# Designing a minibinder against a bacterial cupin domain

This site on a bacterial cupin type-2 domain-containing protein mixes nonpolar side chains with charged groups and exposed backbone. A binder has to cover the nonpolar surface while compensating polar atoms for the water they lose.

Target sequence: MGYLVLNKLEQHEMTEGVKLRLISGDQMTMAFFHLAPGAVIPEHAHPNEQMGTVLKGSILLTIGGEEKTVAAGIVYRVPSNVPHSGRCLGVSSEVLEIFSPPREDLLQKFKIKKQP

Starting binder, 72 residues: NGLTVAQLARMNLAEIQDAVLAYQRQRREAGGTVEAARDEGLAVLEEADRQTSDPEKKRAYRIVIKQLETFA

The predicted pose of the binder on its target:
């Protein structure tokens, strides 16, 4: 239980043009992405189920071979182990993604402790 | 199977990123795995990085290598 101020969380760079802030509890991880214009996330998969939405801007998202431009008002789901990729379009984007189970790989990489 | 060092040498960063995405899609559509496409892309990019002494090209290849390694 508790409240966190997003802008007080550390922002980590994953790759060129892809930054994130992470919050994790016992059952899920929230990732708040900042994507620079043109940033690319190549095709990958993970066992975590993923749901997300665009808070600002727009991205070209491909899930299981189906491509769609996603902007505010659109939500999406990536089932476990389904390949997906993304690209930030012409303006910077802010994207929220939620994973279950928690993204232990990212928590370890960035040395982030789960919320009590 | 259309991603080569010669092709990469003619491309800027944005073009390389597009080519890698297209390659991944083509490999999946042909029945390949995400892991195989990633490993193949890494191999070509690593060879391109070895073959060039151009700092700008090395930077571009290494960005895409990092992308493929990060999103395994």
């Amino acid at each position: 239980m508790g409240y966190l101020v997003l802008n007080k969380l550390e922002q980590h760079e994953m790759t060129e043009g892809v930054k994130l802030r992470l919050i994790s509890g016992d059952q899920m991880t929230m990732a708040f992405f900042h994507l620079a214009p043109g940033a690319v996330i190549p095709e990958h998969a993970h066992p975590n189920e993923q749901m997300g939405t665009v808070l600002k801007g727009s991205i070209l998202l491909t899930i299981g071979g189906e491509e769609k431009t996603v902007a505010a008002g659109i939500v999406y789901r990536v089932p476990s182990n389904v390949p997906h990729s993304g690209r930030c379009l012409g303006v910077s984007s802010e994207v929220l993604e939620i994973f279950s189970p928690p993204r232990e790989d990212l928590l370890q990489k960035f040395k982030i402790k789960k919320q009590p | 199977n259309g991603l080569t060092v010669a092709q990469l040498a003619r491309m800027n960063l944005a073009e390389i990123q597009d080519a890698v995405l297209a390659y991944q899609r083509q490999r999946r559509e042909a029945g390949g795995t995400v892991e195989a496409a990633r490993d193949e892309g890494l191999a070509v990019l690593e060879e391109a990085d070895r073959q060039t002494s151009d700092p700008e090209k090395k930077r571009a290849y290494r960005i895409v290598i990092k992308q493929l390694e990060t999103f395994a």

The binder's helix 2 runs past target Val40, Pro42, Glu43 and Arg87, and helix 3 reaches target His44 and Pro83. Helix 4 and the tail after it face target Met14, Thr15, Glu16 and Pro42.

All structures and outcomes here are computed, not measured: each effect comes from comparing how predicted interfaces score. Every trial alters the template, meaning the best design so far, and is judged against it. Changes carry forward only where stated.

## Trial 1

Ala14→Ser/Val34→Lys/Phe71→Trp is far inferior by the score. In the template, binder Phe71 lies against target Met14, Thr15, Ile41, Pro42 and His44, binder Val34 meets target Glu43, His44 and Pro83, and binder Ala14 has no regular partner. The variant cannot be placed reliably, so crowding by the larger ring or burial of the lysine's charge remains conjecture.

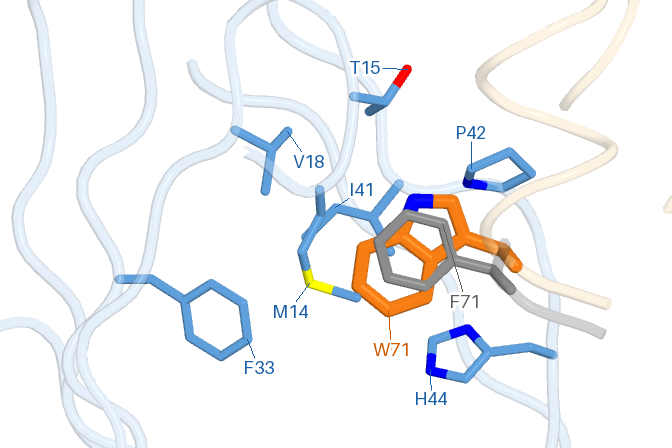
Phe71→Trp, with the old side chain gray, the new one orange, and target residues including Met14, Ile41 and His44 blue. Each close-up shows one of several predicted models, with close polar atoms joined by dashes; some don't hold up in repeat predictions, and the text doesn't count them.

## Trial 2

Gln24→Arg/Arg59→Glu is predicted to destabilize the complex greatly. The template's Gln24 hydrogen-bonds to the backbone of target Glu43, and its Arg59 forms a salt bridge with target Glu16. No dependable arrangement emerges, but arginine may be too long for the backbone bond, and glutamate would probably repel Glu16.

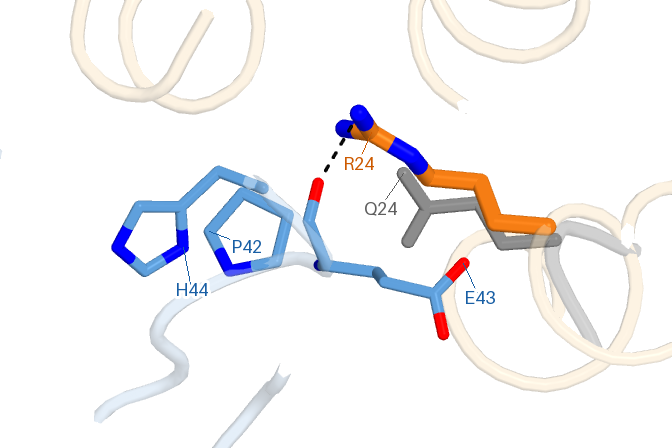
Gln24→Arg beside target Pro42, Glu43 and His44.

## Trial 3

With Leu21→Met/Gln24→His/Arg28→Ala, the design is much less likely to bind, by the model. Methionine only grazes target Val40, where leucine rested. Histidine touches target Glu43 but lacks the backbone hydrogen bond, and alanine gives up arginine's salt bridge to that same residue. Helix 2 appears to loosen at all three positions.

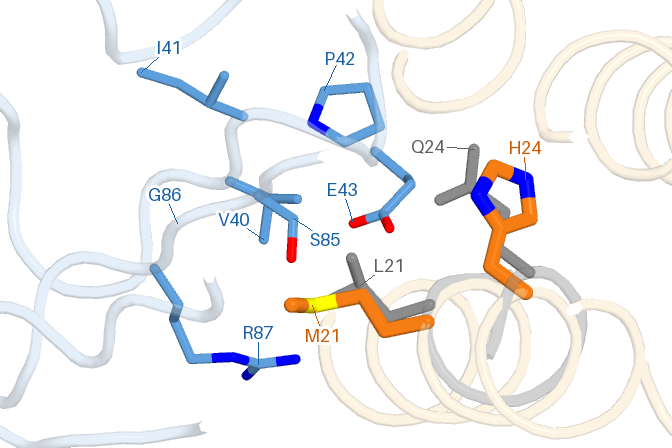
Leu21→Met/Gln24→His near target Val40, Pro42, Glu43 and Arg87.

## Trial 4

Lys66→His/Phe71→Asn is inferior by the score. Histidine gains a hydrogen bond to target Thr15. Asparagine keeps contact with target His44 and hydrogen-bonds to Ala45 and Arg103, but loses the ring's other contacts, while binder Ala72 takes over at target Met14 and Ile41. The new polar bonds seem not to repay the lost aromatic packing.

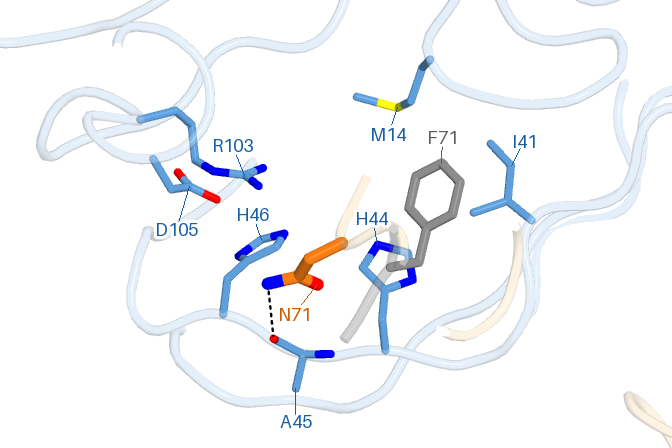
Phe71→Asn among target Met14, His44, Ala45 and Arg103.

## Trial 5

Arg28→Pro/Gln67→Asp/Ala72→Gln makes binding much less likely, by the model. The predicted placement is too uncertain to read contacts from. Proline removes the salt bridge to target Glu43 and may distort helix 2, while aspartate brings a charge to where glutamine lay against target Thr15 and Pro42. Binder Ala72 had little contact to lose.

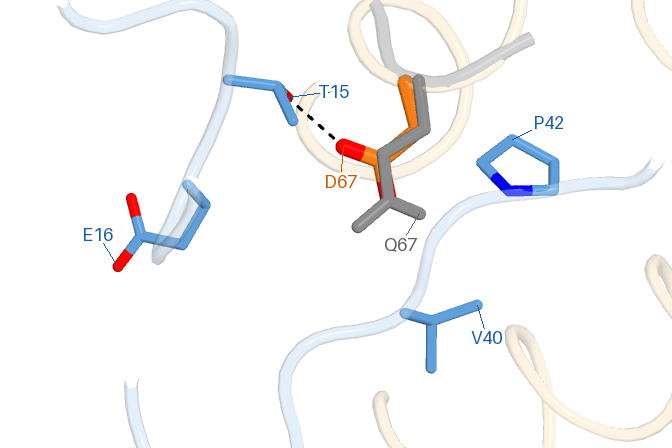
Gln67→Asp with target Thr15, Glu16, Val40 and Pro42.

## Trial 6

Lys66→Val/Gln67→Asn/Thr70→Tyr is predicted to destabilize the complex severely. Valine, like lysine, only brushes the target. Asparagine adds a hydrogen bond to the backbone of target Val40, and tyrosine stays on target Met14 while exchanging Thr15 for Lys109. These contacts do not explain so large a drop.

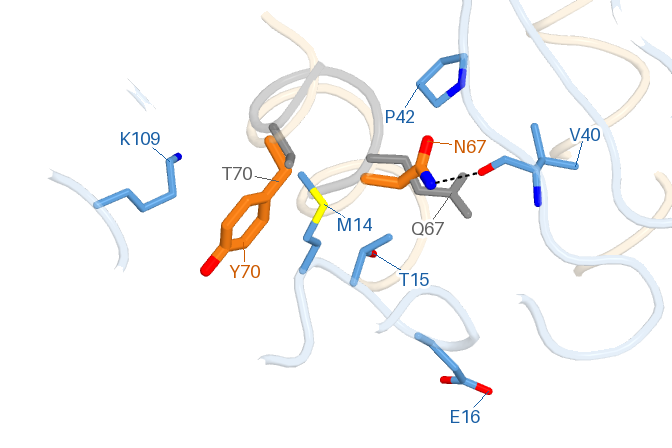
Gln67→Asn/Thr70→Tyr near target Met14, Thr15, Val40 and Lys109.

## Trial 7

The Gln17→Arg/Leu21→Met/Phe71→Asp variant is far inferior by the score. The template's Gln17 and Leu21 both touch target Val40, but the variant has no trustworthy bound structure to compare. A carboxylate in the phenyl ring's largely nonpolar setting is a plausible cause, though it is not tested alone.

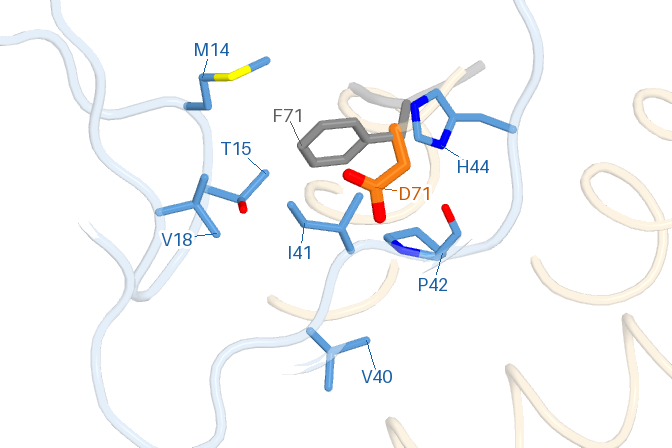
Phe71→Asp, overlaid on the earlier design's pose, with target Met14, Ile41, Pro42 and His44.

## Trial 8

Thr70→Asp/Phe71→Met/Ala72→Ser leaves the design much less likely to bind, by the model. Aspartate adds hydrogen bonds to target Thr15 and Lys109, and methionine keeps most of the ring's partners. However, binder residues 67 and 71 both lose target Thr15, and serine makes no lasting contact. A flexible chain may fill the ring's space poorly.

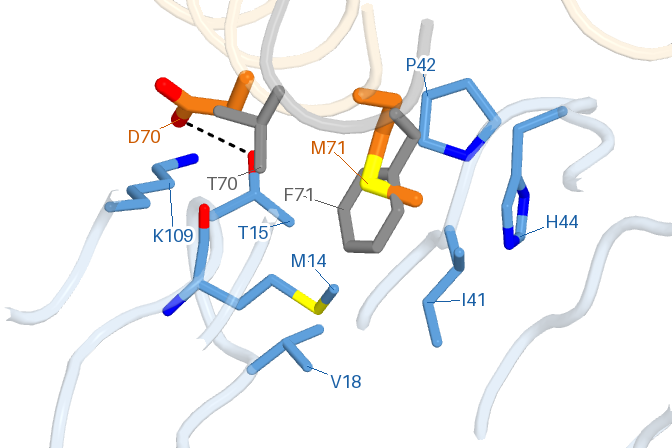
Thr70→Asp/Phe71→Met beside target Met14, Thr15, Pro42 and Lys109.

## Trial 9

Gln17→Arg/Asp39→Glu/Gln67→Ala is predicted to stabilize the complex, and all three changes enter the template. Arginine stays on target Val40 and reaches Gly38, hydrogen-bonding to its backbone. Alanine keeps target Pro42 but releases Thr15, while binder Thr70 trades its own Thr15 contact for a hydrogen bond to the backbone of target Met14. Binder residue 39 stays off the interface. The new backbone bonds may account for the gain, but no single change can be credited.

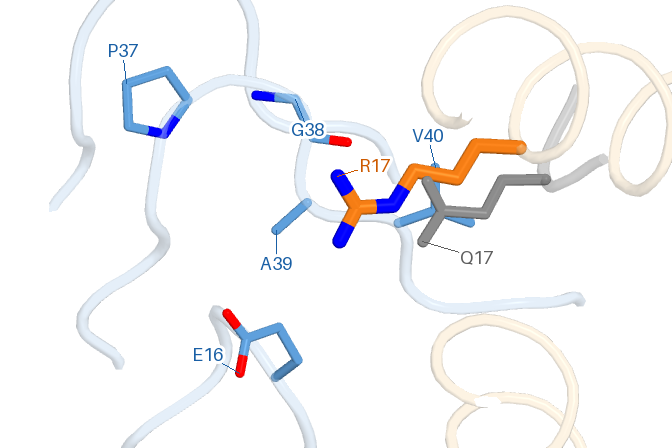
Gln17→Arg near target Gly38, Ala39 and Val40.

## Trial 10

Arg28→Leu/Ile63→Leu/Phe71→Tyr is, by the score, far inferior to the new template. Binder residues 63 and 71 keep their partners, but Leu28 cannot form the salt bridge to target Glu43. Binder Arg25 takes it over, while binder Leu21 loses target Val40. Helix 2 may have shifted unfavorably, though the tyrosine's hydroxyl could also carry a cost.

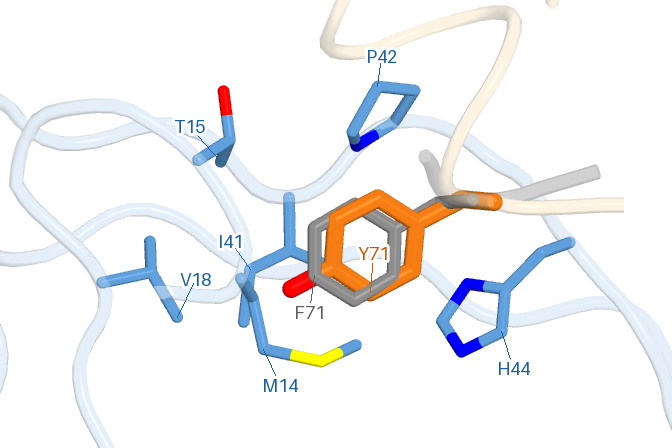
Phe71→Tyr among target Met14, Ile41, Pro42 and His44.

## Trial 11

For Arg17→Val/Gln24→Asn/Val34→Leu, the prediction is a strongly destabilized complex. Valine loses the hydrogen bond to target Gly38, and asparagine, one carbon shorter than glutamine, loses the one to target Glu43. Leucine adds contact with target Ala45, apparently too little to offset those backbone bonds.

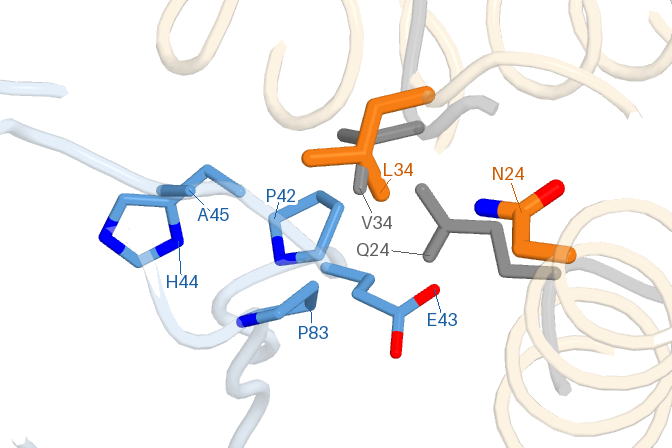
Gln24→Asn/Val34→Leu with target Glu43, His44, Ala45 and Pro83.

## Trial 12

Arg17→Gln/Leu21→Met/Val34→Ile makes binding less likely, by the model. Glutamine gives up target Gly38 and methionine gives up target Arg87, though both still touch Val40. Isoleucine exchanges target Glu43 for Ala45. Binder Ile63 and Ala67 gain contacts with target Thr15, but the losses along helix 2 may outweigh them.

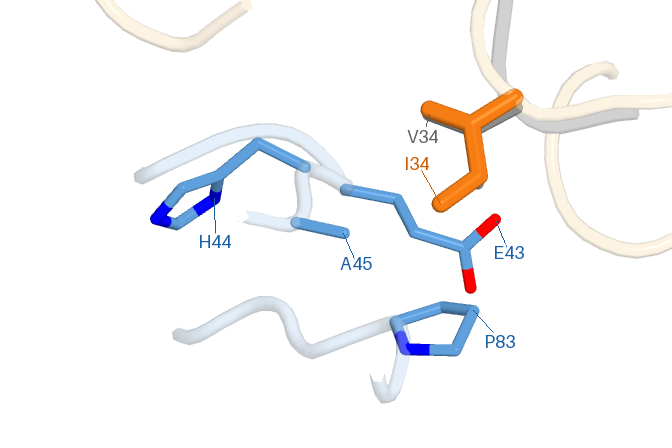
Val34→Ile beside target Glu43, His44, Ala45 and Pro83.

## Trial 13

Arg59→Gln/Lys66→Arg/Ala72→Leu is inferior by the score. Glutamine drops the salt bridge to target Glu16, and arginine only skims target Thr15, where this template's lysine rests. Leucine gains a hydrogen bond between its backbone and that of target Ala45. The lost charge pair is a reasonable suspect.

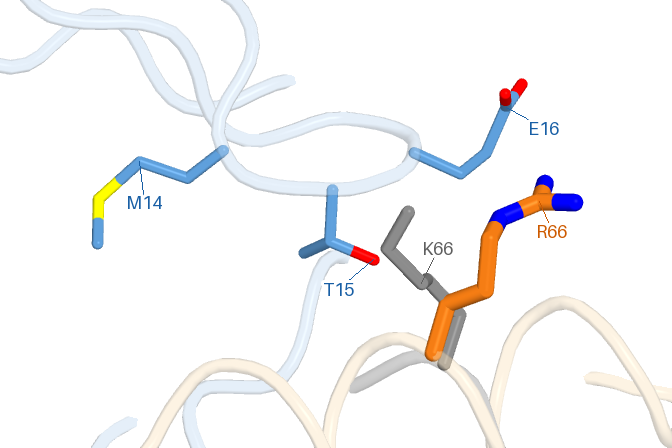
Lys66→Arg near target Met14, Thr15 and Glu16.

## Trial 14

Gly41→Leu is superior by the score and joins the template. Neither residue makes steady contact with the target, so contacts offer no explanation. Leucine favors a helix much more than glycine does, and may steady helix 3 or improve the binder's internal packing.

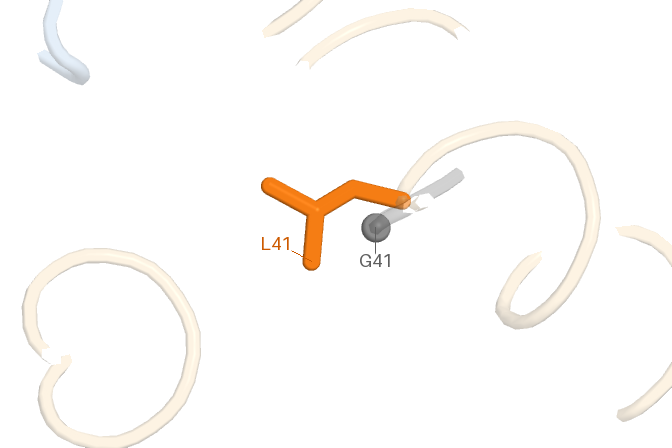
Gly41→Leu in the binder, with no target residue near enough to draw.

## Trial 15

Arg28→Lys/Ile63→Gly is predicted to destabilize the complex greatly. Lysine keeps the salt bridge to target Glu43 but no longer lies against it, and glycine hardly reaches target Glu16, which isoleucine covered. Binder Val34 also loses target His44, while binder Arg25 pairs with target Glu67. Reduced packing and a more flexible helix 4 could both contribute.

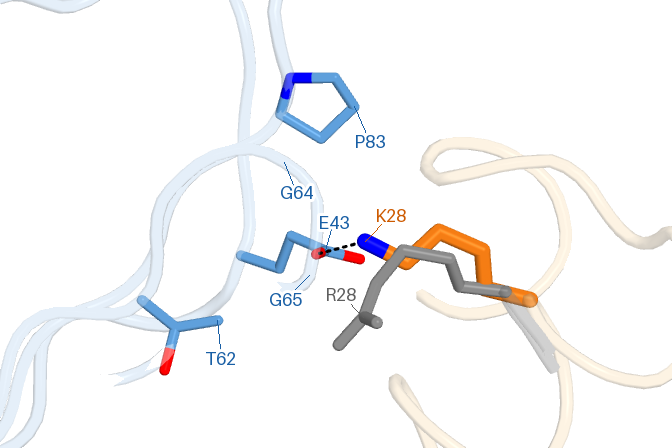
Arg28→Lys with target Glu43, Thr62 and Pro83.

## Trial 16

Val34→Ile is about level by the score, so the template keeps valine. Both side chains meet target Glu43, His44 and Pro83, suggesting room for the extra carbon but no reward for it. This points to the other two changes as the source of the loss in trial 12.

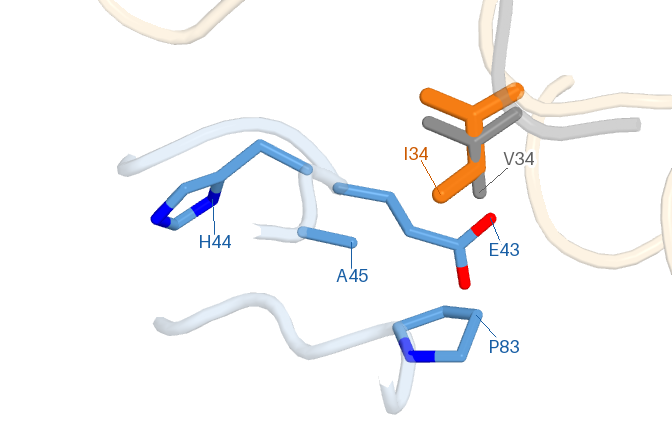
Val34→Ile among target Glu43, His44 and Pro83.

## Trial 17

With Tyr23→Phe/Lys66→His, the design is more likely to bind, by the model, and becomes the template. Histidine keeps lysine's contact with target Thr15 and adds a hydrogen bond, as in trial 4. Binder residue 23 has no regular target partner before or after. The new bond may explain the gain, but removing the tyrosine's hydroxyl could also help the fold.

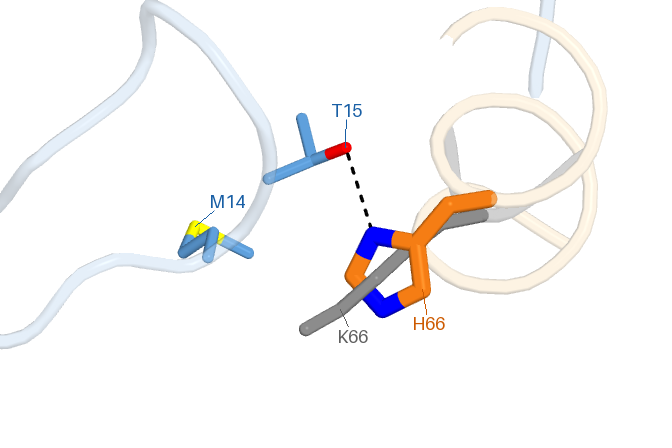
Lys66→His beside target Met14 and Thr15.

## Trial 18

Leu21→Ala/Arg28→Ala/Thr70→Val proves far inferior by the score. The alanines give up the packing against target Val40 and Arg87 and the salt bridge to Glu43. Valine resembles threonine in shape and touches target Met14 and Thr15, but has no hydroxyl for the bond to Met14's backbone. Any of these losses could matter.

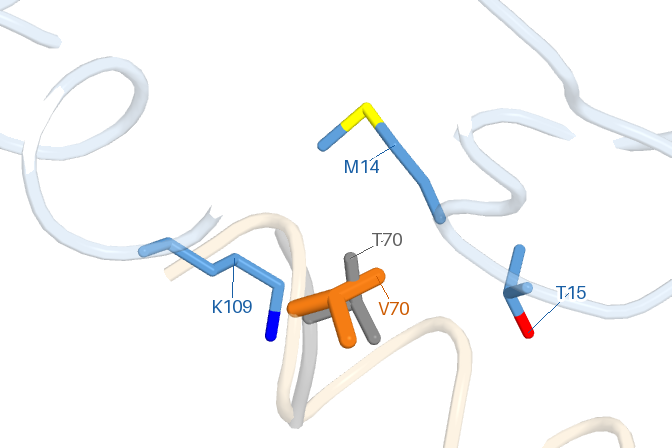
Thr70→Val near target Met14, Thr15 and Lys109.

## Trial 19

Gln24→Met is predicted to destabilize the complex. Methionine still touches target Glu43 but loses the hydrogen bond to its backbone and the contact with target Pro42. Since the side chains are similar in length and nothing else is changed, glutamine's amide is probably what counts.

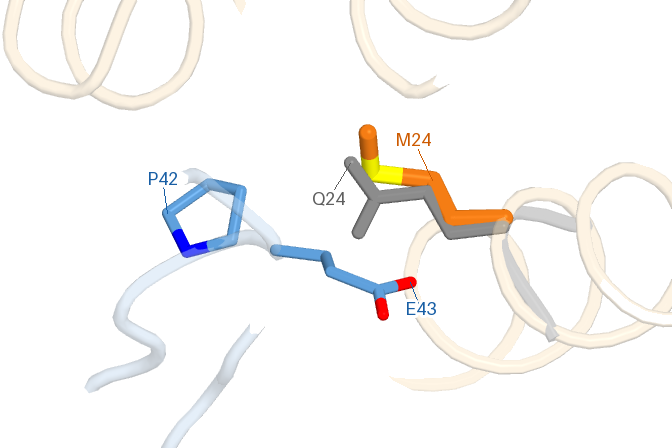
Gln24→Met with target Pro42 and Glu43.

## The final design

The best design comes from trial 17 and carries Gln17→Arg/Tyr23→Phe/Asp39→Glu/Gly41→Leu/Lys66→His/Gln67→Ala. It is far superior to the start by the score, and its interface is predicted with confidence.

Final sequence: NGLTVAQLARMNLAEIRDAVLAFQRQRREAGGTVEAAREELLAVLEEADRQTSDPEKKRAYRIVIHALETFA

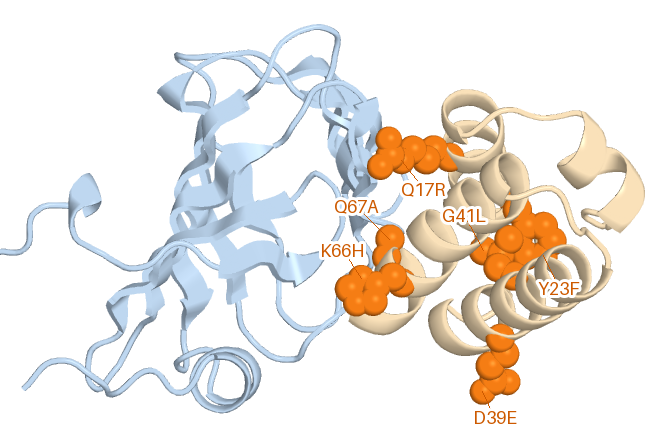
The final complex, with the target pale blue, the binder pale orange, and side chains that differ from the start as orange spheres.

## What this target wants from a binder

The predictions favor a nonpolar center: binder Phe71 against target Met14, Ile41, Pro42 and His44, with binder Ala67 and Leu68 on Pro42. Around it, binder Leu21 covers target Val40, and either valine or isoleucine at binder position 34 suits target His44 and Pro83.

They also favor polar side chains that reach the target's backbone: binder Arg17 to Gly38, Gln24 to Glu43, and Thr70 to Met14. Of these, only Gln24 is tested alone. Binder His66 adds a hydrogen bond to target Thr15, and binder Asp18, Arg28 and Arg59 pair with target Arg87, Glu43 and Glu16, respectively. Away from the interface, leucine is preferred to glycine at binder position 41.

The predictions argue against removing those salt bridges, losing the amide's reach at binder position 24, or putting glycine or proline into the contacting helices. Every variant that replaces binder Leu21, Arg28, Arg59, Thr70 or Phe71 is inferior by the score, even with a similar side chain, although each also carries other changes that may share the blame.